Scientist: The target is a DUF7344 domain-containing protein from Halegenticoccus: MAAENSELSGRDEVNDVSELLSNPRRQYVVEALDASDGDSVELAALVDDVRELEAADSGGVTDDRTAVALELHHVHLPKLADIGVATYDADRKRVTPDRTRVADLLRAAKEAYRLLSSDA

The starting nanobody, numbered sequentially, is: QVQLVESGGGLVQPGGRLRLSCAASGFISSIDMMQWYRQSPGTERELVAAIRRRDGGTDYGDSVKGRFTISRDNAKTTVYLEMNSLKPEDTATYYCSALTDSGNYWGRGTQVTVSS

A model of the two together, with the target as the first chain:
Amino acid sequence: MAAENSELSGRDEVNDVSELLSNPRRQYVVEALDASDGDSVELAALVDDVRELEAADSGGVTDDRTAVALELHHVHLPKLADIGVATYDADRKRVTPDRTRVADLLRAAKEAYRLLSSDA
Amino acid sequence: QVQLVESGGGLVQPGGRLRLSCAASGFISSIDMMQWYRQSPGTERELVAAIRRRDGGTDYGDSVKGRFTISRDNAKTTVYLEMNSLKPEDTATYYCSALTDSGNYWGRGTQVTVSS
């Protein structure tokens, strides 16, 4: 009984990490939320932060601002809300991160990466 | 893996109409959103229209709002772009894109030329 609950809990964490790692832009969203201040973040500000992070990693190249906003609004923020990283008020376009959950997920993602490279 | 094939481009006079199609194959259940982009030489790609797979919600670029309509078939494997009241400014290569959990997939594009 307890082993099944532990396995399901561990499997849920693996699924959440996999969801995060499966899309680079979603990773940048979580990083931007982790670095943000205050109780909530406007979508517009989050879009600017994500574009800045992407540009830094790609030598100044990033997607059109409207394209990034559409992806965050329709895809990434809903998926992050599904896994408990944040609450997204789509009408007000405001994101409320769960800062403990954000930090925990980023730490788990780093540990998963370390384990994947441990035999090297 | 998702493959995308665009069709329906061509030469049309100002004020004319065209219908573009984009057929998706492969892991289509992984697609979150289907989009149309366009690009003229020397410019960045511009978002034209998008449709969410989950609920069919649509969004449009400001320059095409009211003139273009994105839609999909019942199987959600083909998306369409109905282009009306075409202008020379609409001349571009039009690309279909599928946003998935692992990023974007792109078609090879189809040319639309609006010329008097």
């Amino acid at each position: 009984m307890a082993a099944e609950n532990s396995e399901l809990s561990g499997r849920d964490e693996v699924n959440d990490v996999s969801e995060l790692l499966s899309n680079p832009r979603r990773q940048y969203v979580v990083e931007a939320l982790d670095a943000s201040d205050g109780d909530s973040v406007e979508l517009a500000a989050l879009v600017d932060d994500v574009r800045e992070l992407e540009a830094a990693d790609s030598g100044g190249v990033t997607d059109d601002r409207t394209a990034v906003a559409l992806e965050l609004h329709h895809v990434h923020l809903p998926k992050l809300a599904d896994i408990g990283v944040a609450t997204y008020d789509a009408d007000r376009k405001r994101v409320t991160p769960d800062r403990t959950r954000v930090a925990d997920l980023l730490r788990a993602a780093k540990e998963a990466y370390r384990l994947l490279s441990s035999d090297a | 893996q998702v493959q995308l094939v665009e069709s329906g481009g061509g030469l049309v006079q100002p004020g004319g109409r065209l219908r573009l199609s984009c057929a998706a194959s492969g892991f289509i259940s992984s697609i979150d959103m289907m989009q149309w982009y366009r690009q003229s030489p020397g410019t960045e790609r511009e978002l034209v229209a998008a449709i969410r797979r989950r609920d069919g919600g649509t969004d449009y670029g400001d320059s095409v709002k009211g003139r273009f309509t994105i839609s999909r078939d019942n199987a959600k494997t083909t998306v369409y772009l109905e282009m009306n009241s075409l202008k020379p400014e609409d001349t571009a290569t039009y690309y279909c894109s599928a946003l998935t959990d692992s990023g974007n997939y792109w078609g090879r594009g189809t040319q639309v030329t609006v010329s008097s």

Everything said here about structures and binding comes from computational prediction rather than measurement.

What does Arg53→Ser + Asn104→Lys do?

Colleague: Computed binding goes up sharply, making this the baseline. The starting nanobody has no reliable placement on the target. Now its Lys104, in CDR3, forms salt bridges with target Asp63 and Glu71, despite the like-charged Arg25 nearby. Ser53, in CDR2, makes no lasting contact. Charge pairing plausibly anchors the loop, though removing Arg53 could also matter.

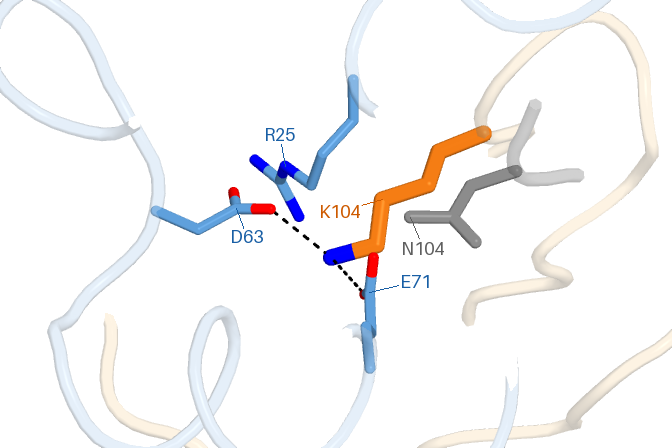
Asn104→Lys with target Arg25, Asp63 and Glu71; old side chains are gray, new ones orange and target residues blue. Dashes in these pictures mark polar contacts in a single prediction; the text goes by what most predictions agree on, which may be fewer bonds.

Scientist: With both swaps kept, how about Met33→Leu + Asp59→Tyr?

Colleague: That is far inferior by the score. In CDR1, Leu33 rests against target Leu70 and Val75, where methionine lay against His74. In CDR2, Tyr59 still meets Leu70 but lacks aspartate's hydrogen bond to His74. The binder's Gln35 also loses its hydrogen bond to target Glu71. The new packing apparently fails to compensate.

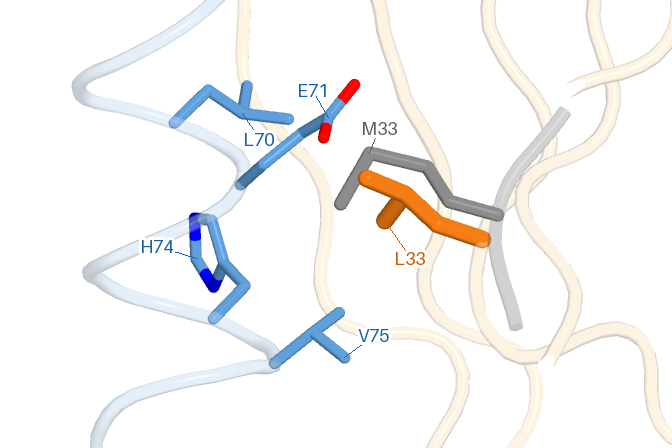
Met33→Leu with target Leu70, Glu71, His74 and Val75.

Scientist: And Asp32→Gly + Asp59→Tyr?

Colleague: It is predicted to weaken binding greatly. Tyr59 does hydrogen-bond to target His74 here, but glycine in CDR1 gives up Asp32's contact with target Val75 and salt bridge to Lys79. Backbone hydrogen bonds from CDR3 to target Ser22 and Asn23 also go, so the damage may be spread out.

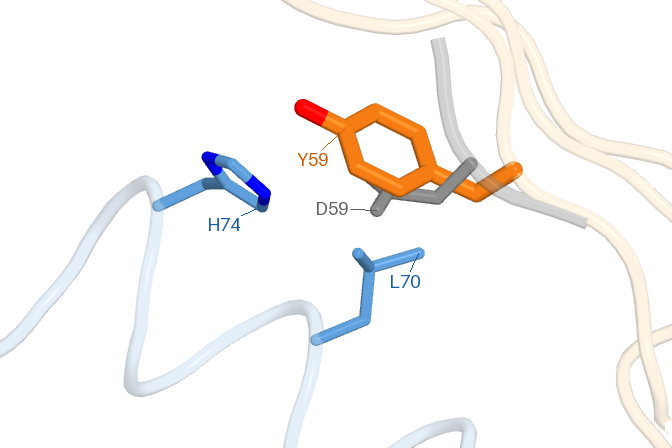
Asp59→Tyr with target Leu70 and His74.

Scientist: What about Ala50→Val + Arg52→Tyr, both in CDR2?

Colleague: The calculation disfavors it. Tyr52 reproduces arginine's packing and hydrogen bond with target His74, and Val50 only grazes Leu70. The cost may lie elsewhere, as the binder's Gln35 releases target Glu71 and its Asp101 releases Arg26.

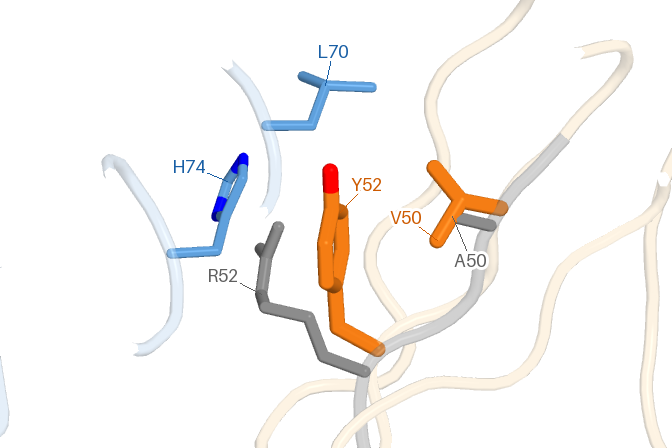
Arg52→Tyr and Ala50→Val with target Leu70 and His74.

Scientist: How does Asp59→Pro + Asp101→Tyr + Lys104→Asn fare?

Colleague: Computed binding falls steeply, and no dependable pose remains. In the baseline, CDR3's Asp101 forms salt bridges with target Arg26 and Lys79, and its backbone bonds to Ser22 and Asn23. Neutral residues at 101 and 104 cannot pair charges, and proline may distort CDR2, so there are several suspects.

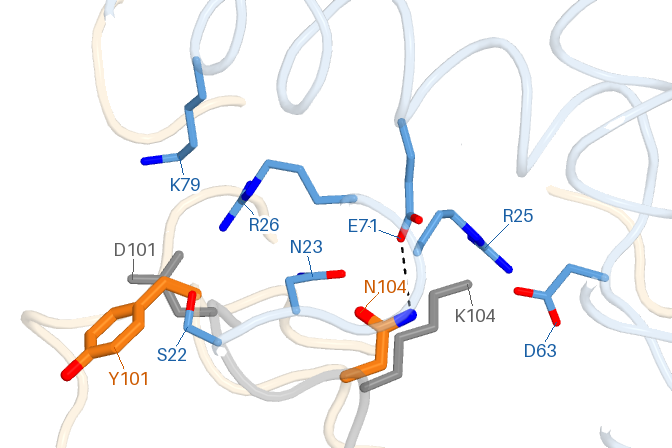
Asp101→Tyr and Lys104→Asn with target Arg26, Asp63, Glu71 and Lys79.

Scientist: Next, Arg52→Asn + Asp101→Tyr + Ser102→Arg?

Colleague: This is predicted to be very harmful, again without a credible pose. Arg52's hold on target His74 is at stake, and CDR3 trades an acid for a ring while gaining a base at the lightly contacting position 102. That probably suits target Arg26 and Lys79 poorly.

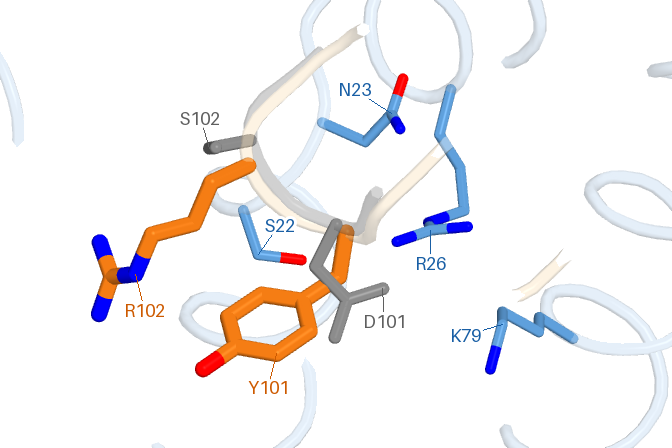
Asp101→Tyr and Ser102→Arg with target Ser22, Asn23, Arg26 and Lys79.

Scientist: What happens with Met33→Phe + Arg52→Tyr + Asp101→Glu?

Colleague: It is strongly disfavored by the calculation, and its placement is uncertain. Glutamate preserves the charge at 101 but reaches farther, while rings replace Met33 and Arg52, which both lay against target His74. Crowding or altered reach could be responsible.

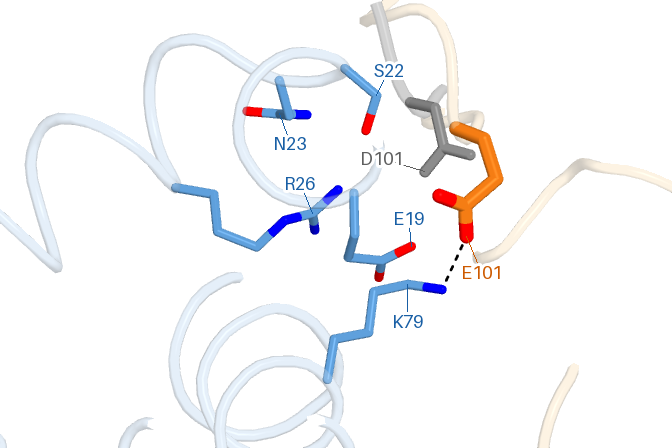
Asp101→Glu with target Ser22, Asn23, Arg26 and Lys79.

Scientist: And Asp32→Thr + Asp59→Thr + Gly103→Lys?

Colleague: Computed binding goes down. Thr32 only brushes target Val75 and cannot form the Lys79 salt bridge. Thr59 keeps Leu70 but drops the hydrogen bond to His74. Lys103 offers little contact, and neighboring CDR3 backbone bonds disappear, perhaps because that loop benefits from glycine's flexibility.

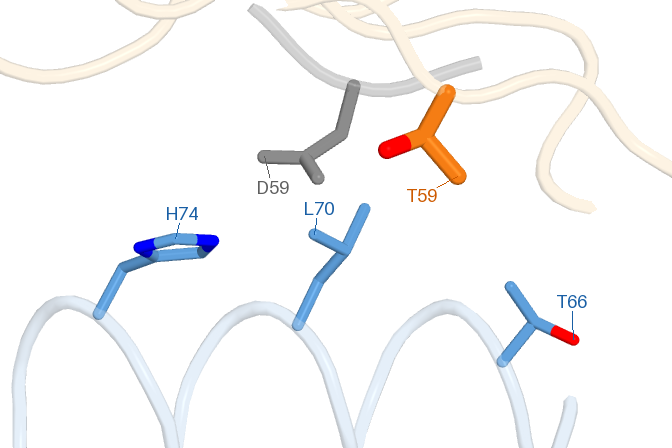
Asp59→Thr with target Thr66, Leu70 and His74.

Scientist: What of Arg52→Leu + Leu99→Asp + Ser102→Asp?

Colleague: That is inferior by the score. Leu99, in CDR3, nestles against target Glu71 and Val75. Aspartate loses Val75 and puts a negative charge beside Glu71, a likely repulsion. Leu52 touches target His74 without arginine's hydrogen bond, and Asp102 merely skims Ser22.

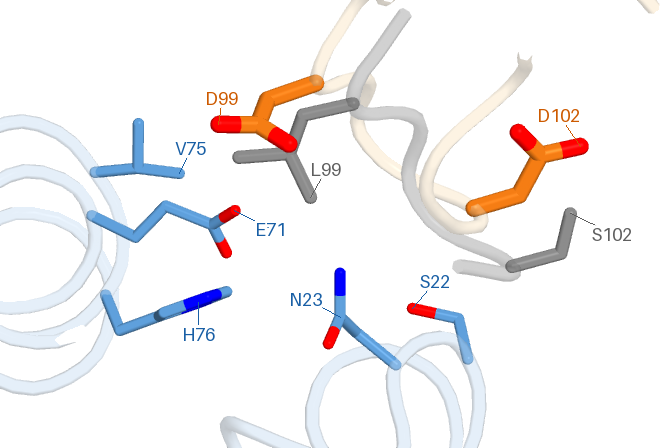
Leu99→Asp and Ser102→Asp with target Ser22, Asn23, Glu71 and Val75.

Scientist: How about Gln35→Met + Asp59→Trp + Asp101→Gln?

Colleague: Binding is predicted to weaken considerably. Gln101 retains the backbone bond to target Asn23 but neither salt bridge. Met35 gives up the hydrogen bond to Glu71, and Trp59 covers Thr66 and Leu70 without bonding to His74. The extra nonpolar surface seems not to repay those losses.

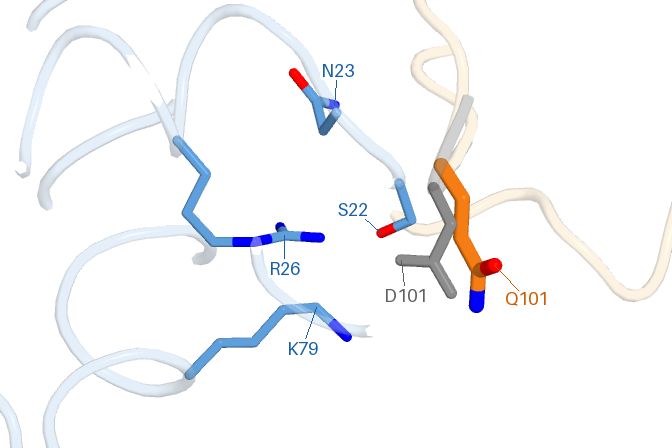
Asp101→Gln with target Ser22, Asn23, Arg26 and Lys79.

Scientist: And Gln35→Leu + Asp59→Glu + Gly103→Arg?

Colleague: It is much inferior by the score. Glu59 preserves aspartate's contacts with target Leu70 and His74, which casts suspicion on the other swaps. Leu35 cannot hydrogen-bond to Glu71, Arg103 hardly reaches Asn23, and the binder's Asp32 lets go of target Val75 and Lys79.

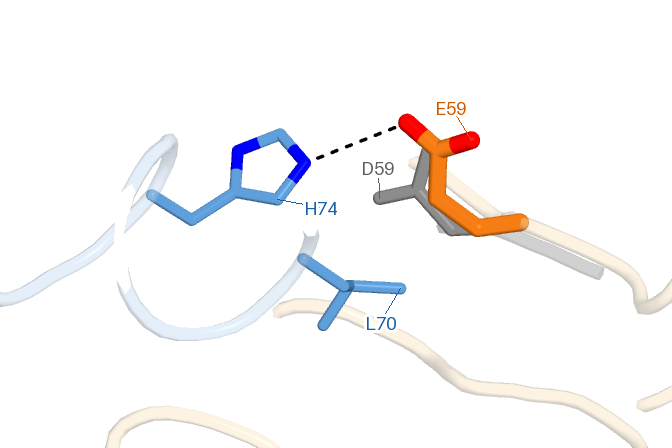
Asp59→Glu with target Leu70 and His74.

Scientist: What does Arg52→His + Arg54→Lys + Lys104→Arg give?

Colleague: A large drop in computed binding. Arg104 pairs with target Glu71 but misses Asp63, while still sitting near Arg25. His52 meets target His74 without a hydrogen bond, and position 54 stays unengaged. Similar charge need not mean similar geometry.

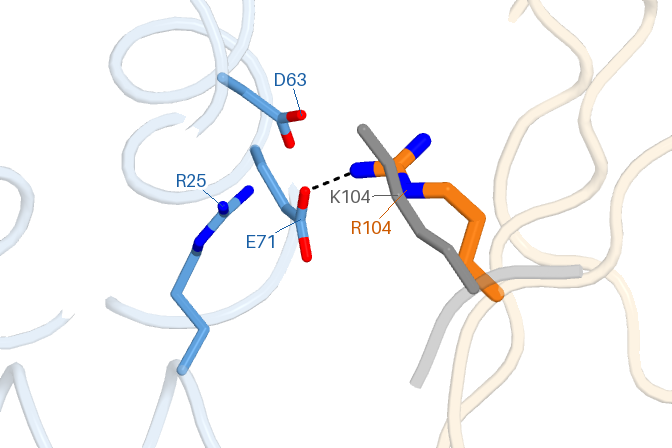
Lys104→Arg with target Arg25, Asp63 and Glu71.

Scientist: And Asp101→Trp + Lys104→Asn?

Colleague: The pair is predicted to be very harmful, leaving no trustworthy pose. It removes the charges that link CDR3 to target Arg26 and Lys79 on one hand and Asp63 and Glu71 on the other. That suggests the loop's salt bridges matter, though tryptophan's bulk may contribute.

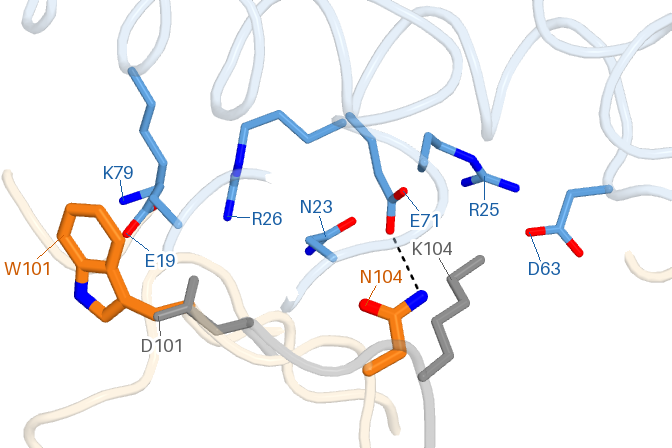
Asp101→Trp and Lys104→Asn with target Arg26, Asp63, Glu71 and Lys79.

Scientist: What about Met33→Leu + Arg52→Ala + Asp59→Tyr?

Colleague: It is superior by the score and becomes the baseline. Ala52 still touches target His74, Tyr59 lies across Thr66 and Leu70, and Leu33 lightly meets Glu71 and Val75. The binder's previously idle Arg54 now rests on target Pro78 and forms a salt bridge with Asp82, although Gln35's hydrogen bond and some framework contacts go.

The same swaps at 33 and 59 fared badly with Arg52 present, so alanine makes the difference in this combination. Its small size may let CDR2 settle differently against the target helix.

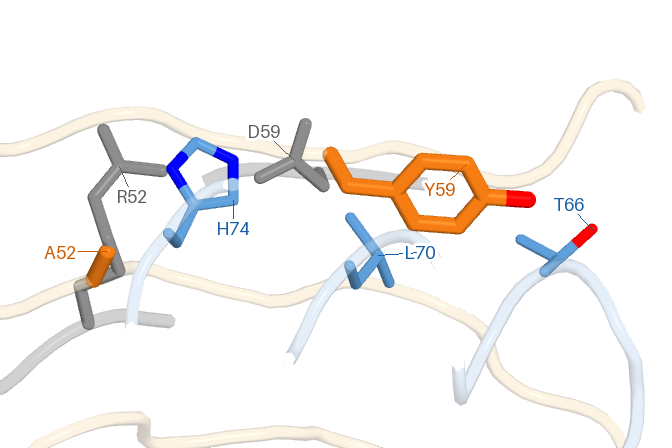
Asp59→Tyr and Arg52→Ala with target Thr66, Leu70 and His74.

Scientist: From that baseline, how does Asp32→Tyr + Ala52→Val + Asp101→Arg do?

Colleague: Computed binding plunges, with no convincing pose. Tyr32 cannot keep the salt bridge to target Lys79, and valine may crowd His74. Asp101 only grazes target Ser22 in this baseline, but arginine could bring positive charge toward Arg26 and Lys79.

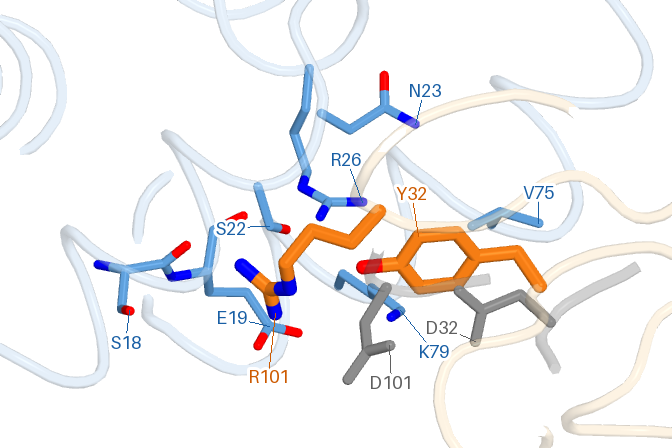
Asp101→Arg and Asp32→Tyr, with the variant laid onto the baseline's pose, beside target Ser22, Arg26, Val75 and Lys79.

Scientist: And Arg54→Tyr + Tyr59→Gly?

Colleague: The calculation strongly disfavors it. Tyr54 loses target Pro78 and Asp82, just brushing His74, while Gly59 has no side chain to cover Thr66 and Leu70. CDR2 seems to loosen at both ends, despite closer packing by the binder's Leu33.

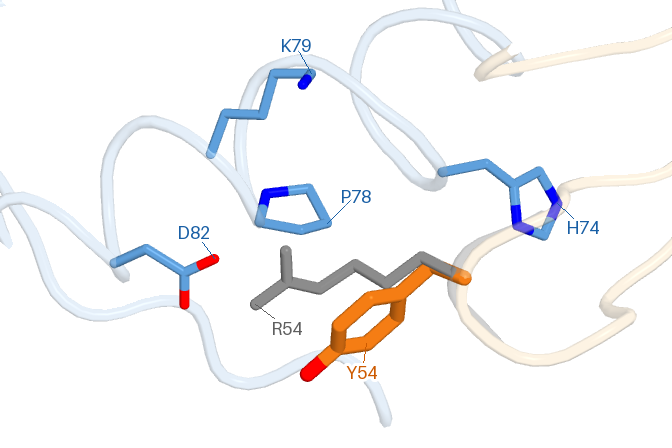
Arg54→Tyr with target His74, Pro78, Lys79 and Asp82.

Scientist: How about Ala50→Ser + Tyr59→Arg?

Colleague: That is predicted to weaken binding severely, and the pose becomes unreliable. Ala50 lightly touches target Leu70, and Tyr59 covers it along with Thr66. A hydroxyl and a positive charge probably suit that largely nonpolar patch less well.

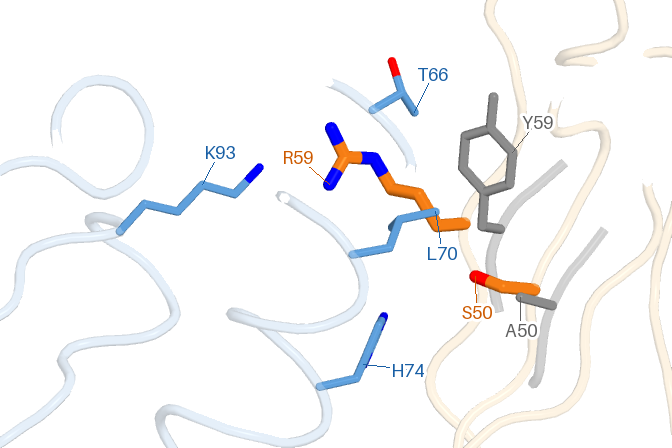
Tyr59→Arg and Ala50→Ser with target Thr66, Leu70 and His74.

Scientist: And Ile28→Thr + Asp32→Gly?

Colleague: It is predicted to be harmless but no improvement, so the baseline stays. Position 28, in CDR1, has no stable contact either way. Gly32 loses the salt bridge to target Lys79, and the pose shifts, taking the binder's Arg54 off Pro78 and Asp82. Leu33 gains packing against Glu71 and His74, and Tyr59 hydrogen-bonds to His74, which may compensate.

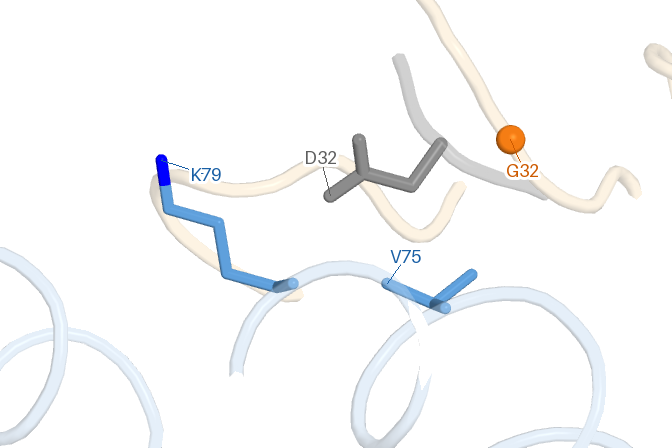
Asp32→Gly with target Val75 and Lys79.

Scientist: Which design comes out best, and what does this target want?

Colleague: The best carries Met33→Leu + Arg52→Ala + Arg53→Ser + Asp59→Tyr + Asn104→Lys. It is far superior to the start by the score, with a moderately confident predicted interface: QVQLVESGGGLVQPGGRLRLSCAASGFISSIDLMQWYRQSPGTERELVAAIASRDGGTYYGDSVKGRFTISRDNAKTTVYLEMNSLKPEDTATYYCSALTDSGKYWGRGTQVTVSS

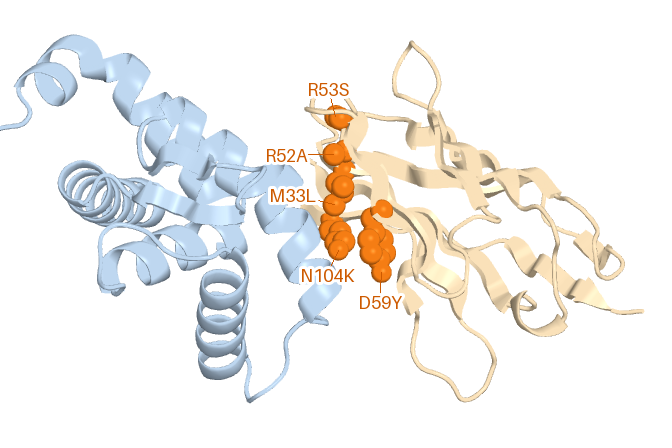
The final complex, with the target pale blue, the binder pale orange and side chains that differ from the start as orange spheres.

The predictions favor nonpolar cover along the target's helical face: binder Leu47, in the framework, against Ala67 and Leu70, Tyr59 against Thr66 and Leu70, and Leu99 against Glu71 and Val75. Alongside Leu33 and Tyr59, they prefer small Ala52 beside target His74, which also hydrogen-bonds to binder Asp55.

Around that patch they favor complementary charges: binder Lys104 with target Glu71, Arg54 with Asp82, and Asp32 with Lys79, although a shifted pose can do without the last two.

They disfavor variants that put an acid at binder position 99, put glycine or arginine at 59, or replace Lys104 or Asp101, even though Asp101 makes little contact in the final design. Those swaps all came with others, so each warning is an inference.